Target, the TIR domain-containing adapter molecule 2 of Archelosauria (possibly one domain of it): EVHSSDEDPENVFYKFVILHSGNDIDEANRLLHLLQNKFCIKPGIIFAEMPSGRHLLQNLNDAVNRSAWTIILLTEHFLSEAWCEFQSYASLMNALNKQHKYNSVIPLRPLNNPLPREKTPCVLQTINALEEDSPGFAKQVQKIFQESKYRQQKAIWEKERTMLQNQGHA

Starting design, a 76-residue minibinder: SDEEWLIEAYIRNAKDNIPVAIETIGALEVLYRRYKKSGDEDQAEEARRYIRQFRRELRRLRRELRRLRRELRRLQ

The binder lays two helices against the target. The beginning of helix 1 meets the target helix carrying A155, I156, K159, E160 and M163. Helix 1 then passes the target loop at H100–N103 and reaches target C122 and T126. Helix 2 lies against target Y89, A90, M93 and N97, and also touches C122 and V123.

All structures are models, and whether a substitution strengthens, weakens or maintains binding is assessed by computation, not by experiment. Each design is made from and compared with the reference, the best design so far, beginning with the starting sequence.

## Design 1: Y10D

Y10D, in helix 1, gives a far poorer predicted binder. In the reference, binder Y10 rests against target E160 and forms a hydrogen bond to it. The variant cannot be placed reliably, so its contacts are unknown. Aspartate removes the aromatic ring and brings a negative charge near a glutamate, so lost packing and repulsion are both plausible causes. Y10 is retained.

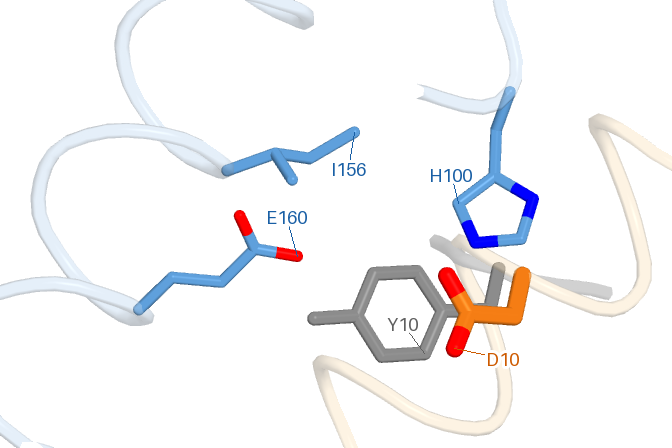
Y10D near target H100, I156 and E160, with the old side chain in gray, the new one in orange and target residues in blue. Here and below, any dashes link polar atoms that lie close in one sampled model; the description keeps to bonds found in a majority of the models.

## Design 2: N17H

With N17H, in helix 1, predicted binding is essentially unchanged. Binder N17 hydrogen-bonds to the backbone of target H100 and touches Y102. The histidine lies along target H100, K101 and Y102, and bonds to the Y102 backbone instead. Exchanging one backbone partner for another appears to be an even trade, despite the broader contact. The reference keeps N17.

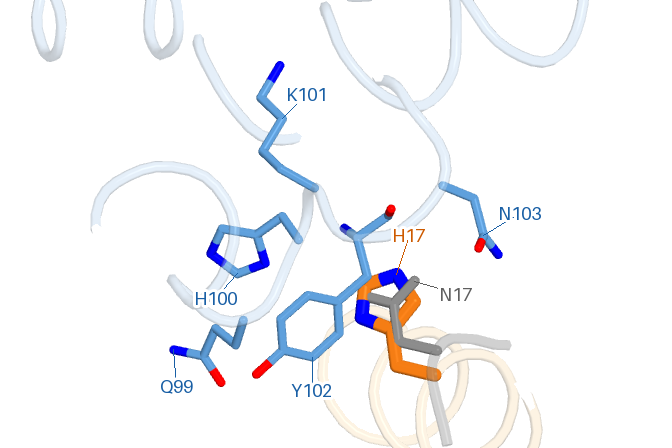
N17H beside target H100, K101 and Y102.

## Design 3: L6I

The modelled interface deteriorates sharply with L6I, in helix 1. Binder L6 sits among target I156, K159, E160 and M163, whereas isoleucine reaches only I156 and K159. Binder E3 also loses its contact with target M163. The two side chains are equal in size, but isoleucine branches closer to the backbone, which suggests that this patch depends on shape as well as hydrophobicity. The substitution is dropped.

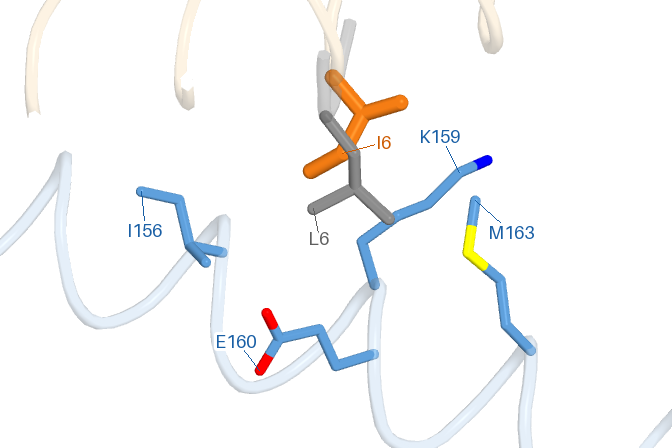
L6I with target I156, K159, E160 and M163.

## Design 4: A21S/L28I/F54M

A21S/L28I/F54M is a poorer predicted binder. In helix 1, A21 grazes target Y102, while serine finds no stable partner. Isoleucine at binder position 28 keeps target T126 but moves from C122 to V123. In helix 2, F54 lies against target M93, Y102 and V123, and methionine only skims the last two. Losing the ring's broad nonpolar face may contribute, but the three effects cannot be separated. None of the substitutions is kept.

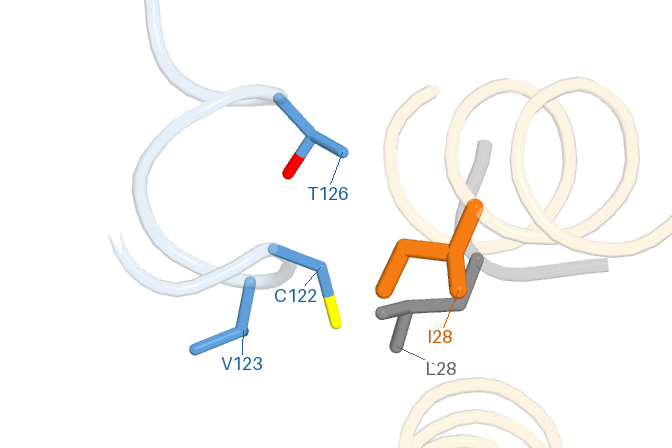
L28I with target C122, V123 and T126.

## Design 5: Y50W

With Y50W, in helix 2, the modelled interface improves. Binder Y50 contacts target Y89 and V123, and the tryptophan contacts M93 and V123. Elsewhere, binder N17 gains packing against target H100. The larger indole ring probably covers this mostly hydrophobic patch more fully than tyrosine does. This design becomes the reference, and W50 is carried forward.

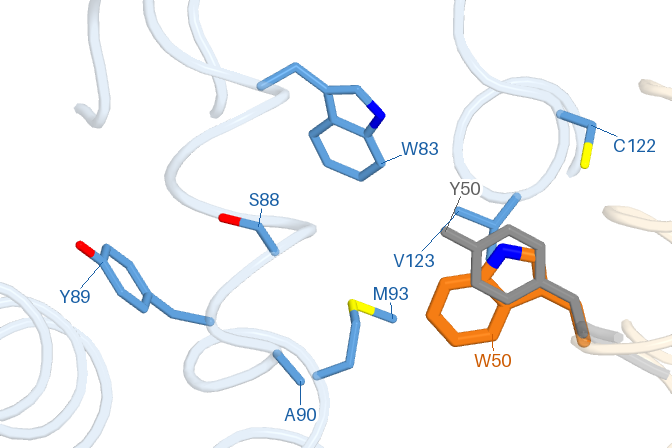
Y50W among target residues including Y89, A90, M93 and V123.

## Design 6: E3K/L28M/L31Q

The helix 1 combination E3K/L28M/L31Q yields a poorer predicted binder. Binder position 3 still touches target M163 despite the charge reversal. M28 keeps target T126 but exchanges C122 for V123, and Q31 replaces leucine's contact with C122 by a hydrogen bond to target Q125. Designs 4 and 6 both withdraw leucine from C122, hinting that nonpolar cover matters there, though neither isolates the effect. The reference stands.

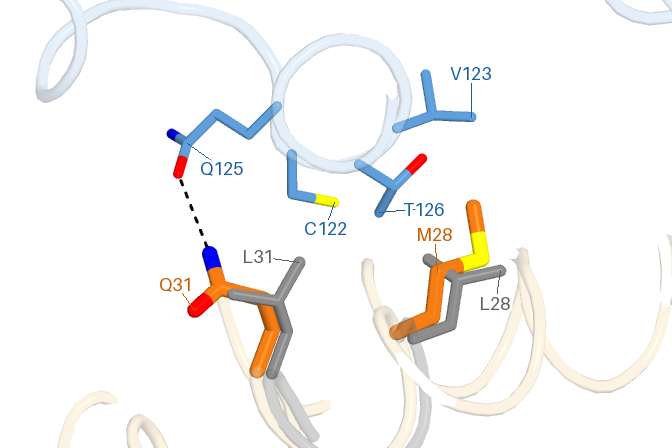
L28M and L31Q with target C122, V123, Q125 and T126.

## Design 7: D2Y/W5V/T24L

D2Y/W5V/T24L, also in helix 1, is a much poorer predicted binder. In the reference, binder D2 forms a salt bridge with target K159, W5 covers target A155, I156 and K159, and T24 lightly touches target T126. The variant has no dependable placement on the target. Removing the acid and shrinking the aromatic side chain could together loosen the beginning of the helix, although T24L may also contribute. All three are discarded.

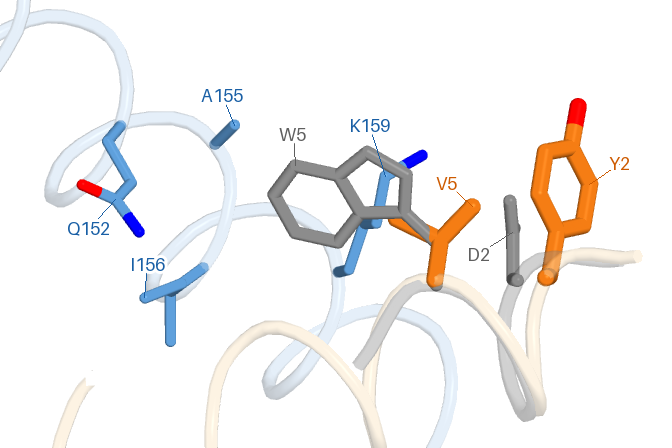
W5V and D2Y near target Q152, A155, I156 and K159, with the variant superimposed on the earlier design's pose.

## Design 8: W5F

W5F leaves predicted binding about level with the reference. Phenylalanine at this helix 1 position meets the same target residues as tryptophan: A155, I156 and K159. A single ring seems sufficient to cover the two nonpolar side chains and, presumably, the hydrocarbon stem of the lysine. With no clear gain, W5 stays.

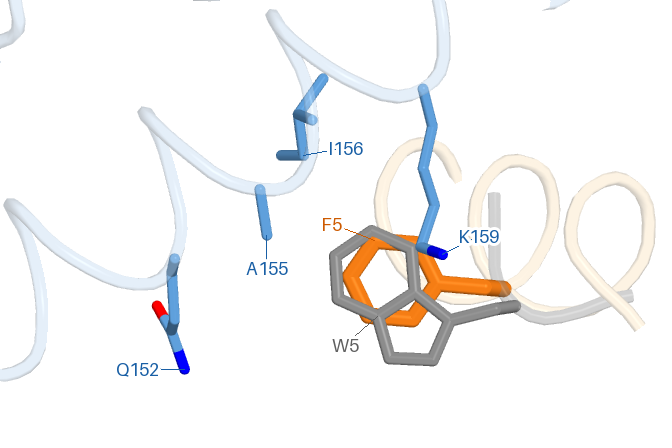
W5F with target Q152, A155, I156 and K159.

## Design 9: A27V/E57I/L61V

A27V/E57I/L61V is neither a better nor a poorer predicted binder. In helix 1, V27 touches target T126 as alanine does. In helix 2, I57 preserves the contact with target N97, while the shorter V61 retains little of leucine's contact with target H100. Binder T24 now packs against target T126, and binder R60 gains a hydrogen bond to target N94. Small gains and losses may cancel, and the substitutions are not adopted.

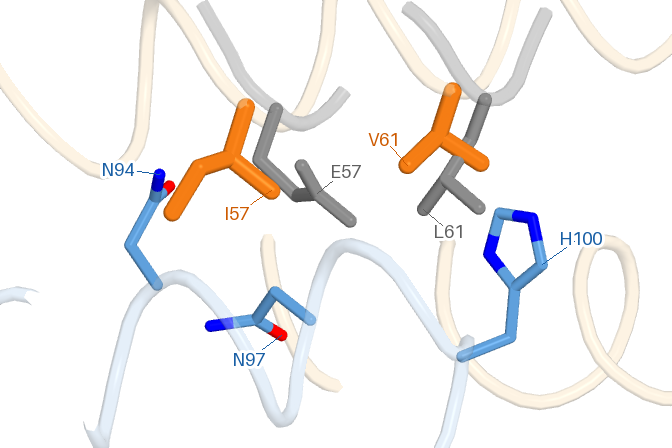
E57I and L61V with target N94, N97 and H100.

## Design 10: L6Q/R60A/L61N

Under L6Q/R60A/L61N, the modelled interface deteriorates severely. Binder L6 contacts target I156, K159 and M163 in the reference, but glutamine only brushes M163, and nearby binder Y10 stops packing against target E160. In helix 2, A60 cannot replace arginine's hydrogen bond to the target N97 backbone, and N61 scarcely reaches target H100. Given the L6I result, position 6 is a likely contributor, but the helix 2 losses may add to it. The reference is unchanged.

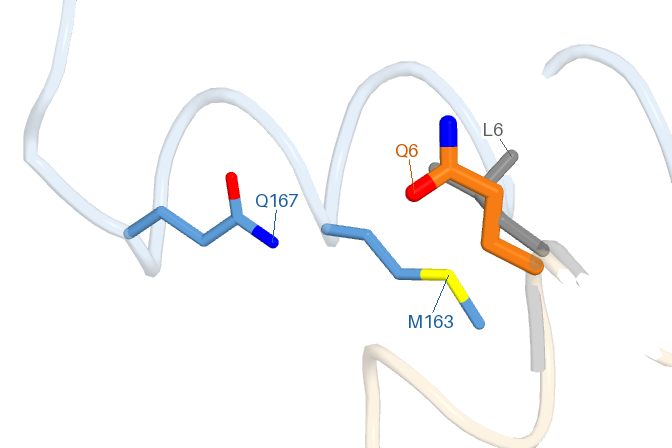
L6Q near target M163 and Q167, with the old binder superimposed on the new pose.

## Design 11: L6Y/Y10E/R60M

L6Y/Y10E/R60M produces a far poorer predicted binder. No trustworthy arrangement of the complex emerges, so interpretation rests on the old contacts. A bulkier tyrosine replaces the leucine fitted against target I156, K159 and M163. Glutamate at binder position 10 would face target E160 with a like charge, as in Y10D. Methionine cannot reproduce binder R60's hydrogen bond to the target N97 backbone. Any of these could be costly, and none is carried forward.

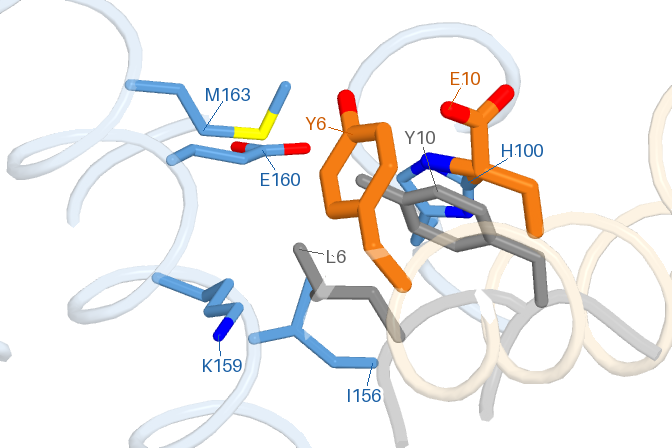
L6Y and Y10E with target H100, I156, K159, E160 and M163.

## Design 12: E57I

On its own, E57I makes no appreciable difference to predicted binding. Both glutamate and isoleucine at this helix 2 position rest against target N97. Binder T24 gains packing with target T126, while binder N17 loses its packing with target H100. Together with design 9, this suggests that position 57 does not need a negative charge. The reference keeps E57.

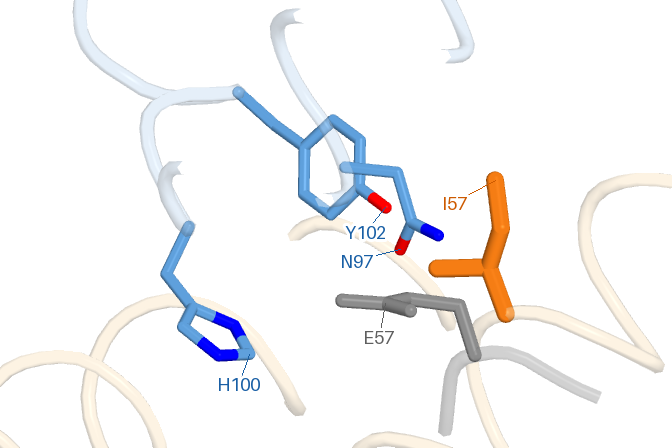
E57I with target N97, H100 and Y102.

## Design 13: N17D/T24R/L61M

N17D/T24R/L61M is a better predicted binder. All three new side chains meet target Y102. In helix 1, N17's hydrogen bond to the target H100 backbone gives way to one between D17 and the Y102 backbone. Where binder T24 only grazes target T126, the much longer R24 lies against Y102, T126 and I127 and also bonds to the Y102 backbone. In helix 2, M61 trades leucine's contact with target H100 for N97 and Y102.

Binder Y10 also gains contact with target H100, while binder F54 and E57 lose their packing against target Y102 and N97, respectively. Surrounding Y102 with both packing and hydrogen bonds plausibly outweighs those losses, though no single substitution can be credited. This design becomes the reference, with all three substitutions added to Y50W.

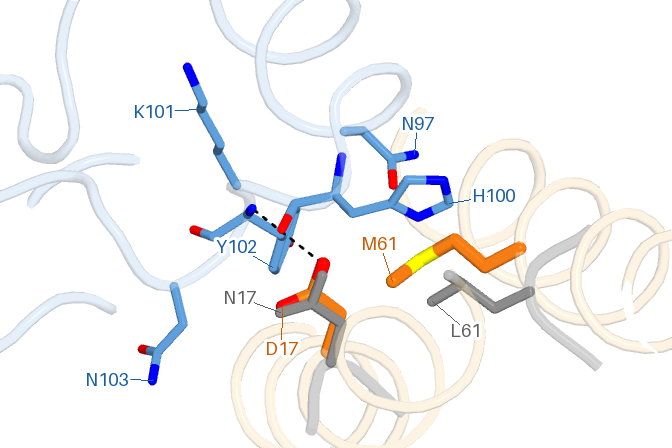
N17D and L61M with target N97, H100, K101, Y102 and N103.

## Design 14: W5F

Applied to the new reference, W5F gives a comparable predicted binder. The phenylalanine keeps the contacts with target A155, I156 and K159. Binder D2 gains packing against target K159, and binder Y10 loses its packing against target E160. Position 5 thus appears to accept either ring in both backgrounds. W5 is retained.

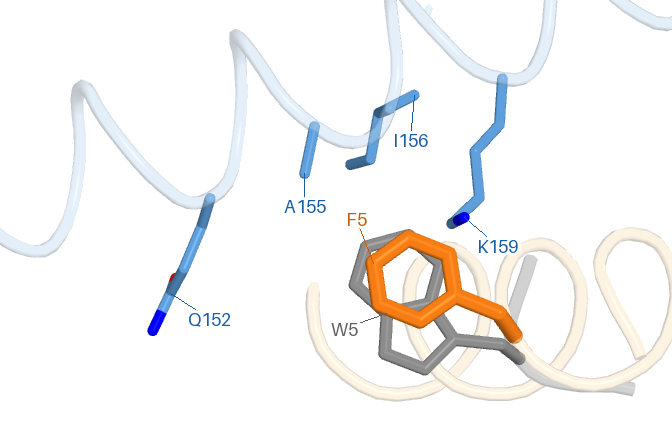
W5F beside target Q152, A155, I156 and K159.

## Design 15: Y10R/N13H/M61S

With Y10R/N13H/M61S, the modelled interface deteriorates greatly. Binder R10 forms a salt bridge with target E160 but lacks tyrosine's packing against H100 and E160. Binder H13 keeps target H100 and adds I156, while the short S61 loses methionine's contacts with target N97 and Y102.

The changes spread across the site. Binder D17 moves its hydrogen bond from the target Y102 backbone to N103, L6 loses target K159 and W50 loses target A90, although F54 regains target Y102. The new salt bridge apparently cannot offset the lost packing, but the share of each substitution is unresolved. None is kept.

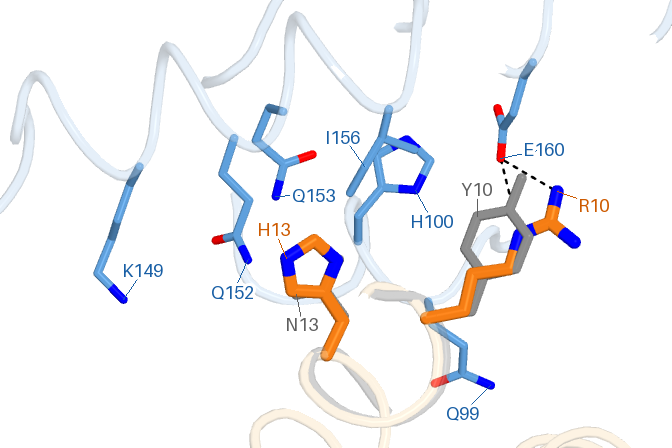
N13H and Y10R among target residues including H100, Q153, I156 and E160.

## The resulting design

The best design overall is design 13, which differs from the start by N17D/T24R/Y50W/L61M. It is a far better predicted binder than the starting design, and its interface is modelled with confidence.

Final sequence: SDEEWLIEAYIRNAKDDIPVAIERIGALEVLYRRYKKSGDEDQAEEARRWIRQFRRELRRMRRELRRLRRELRRLQ

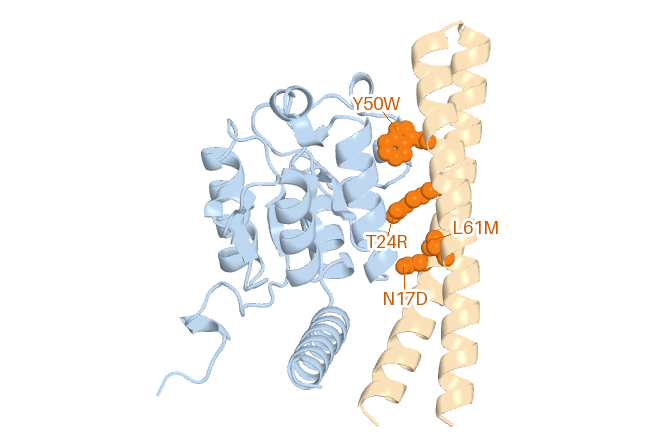
The whole final complex, with the target in pale blue, the binder in pale orange and the side chains that differ from the start as orange spheres.

## What the predictions favor

Against the target helix from A155 to M163, the predictions favor an aromatic residue at binder position 5 (tryptophan or phenylalanine), leucine at 6 and tyrosine at 10. Binder D2 adds a salt bridge to target K159, though its value is not tested alone.

Around target Y102, they favor the combination of aspartate at binder position 17, arginine at 24 and methionine at 61, which joins backbone hydrogen bonds to side-chain packing. At binder position 50 they prefer tryptophan to tyrosine, and in the final model this ring meets target F86, Y89, A90 and V123. Evidence from combined substitutions also supports keeping binder L28 and L31 over target C122, and binder F54 against target V123. Binder position 57 accepts glutamate or isoleucine in the background tested.

The clearest changes to avoid are isoleucine at binder position 6 and aspartate at 10, each of which alone sharply lowers predicted binding. Every other design that alters either position is also a far poorer predicted binder, even one that pairs an arginine with target E160. New polar contacts appear most useful where they come with close packing, and they seem a poor replacement for it.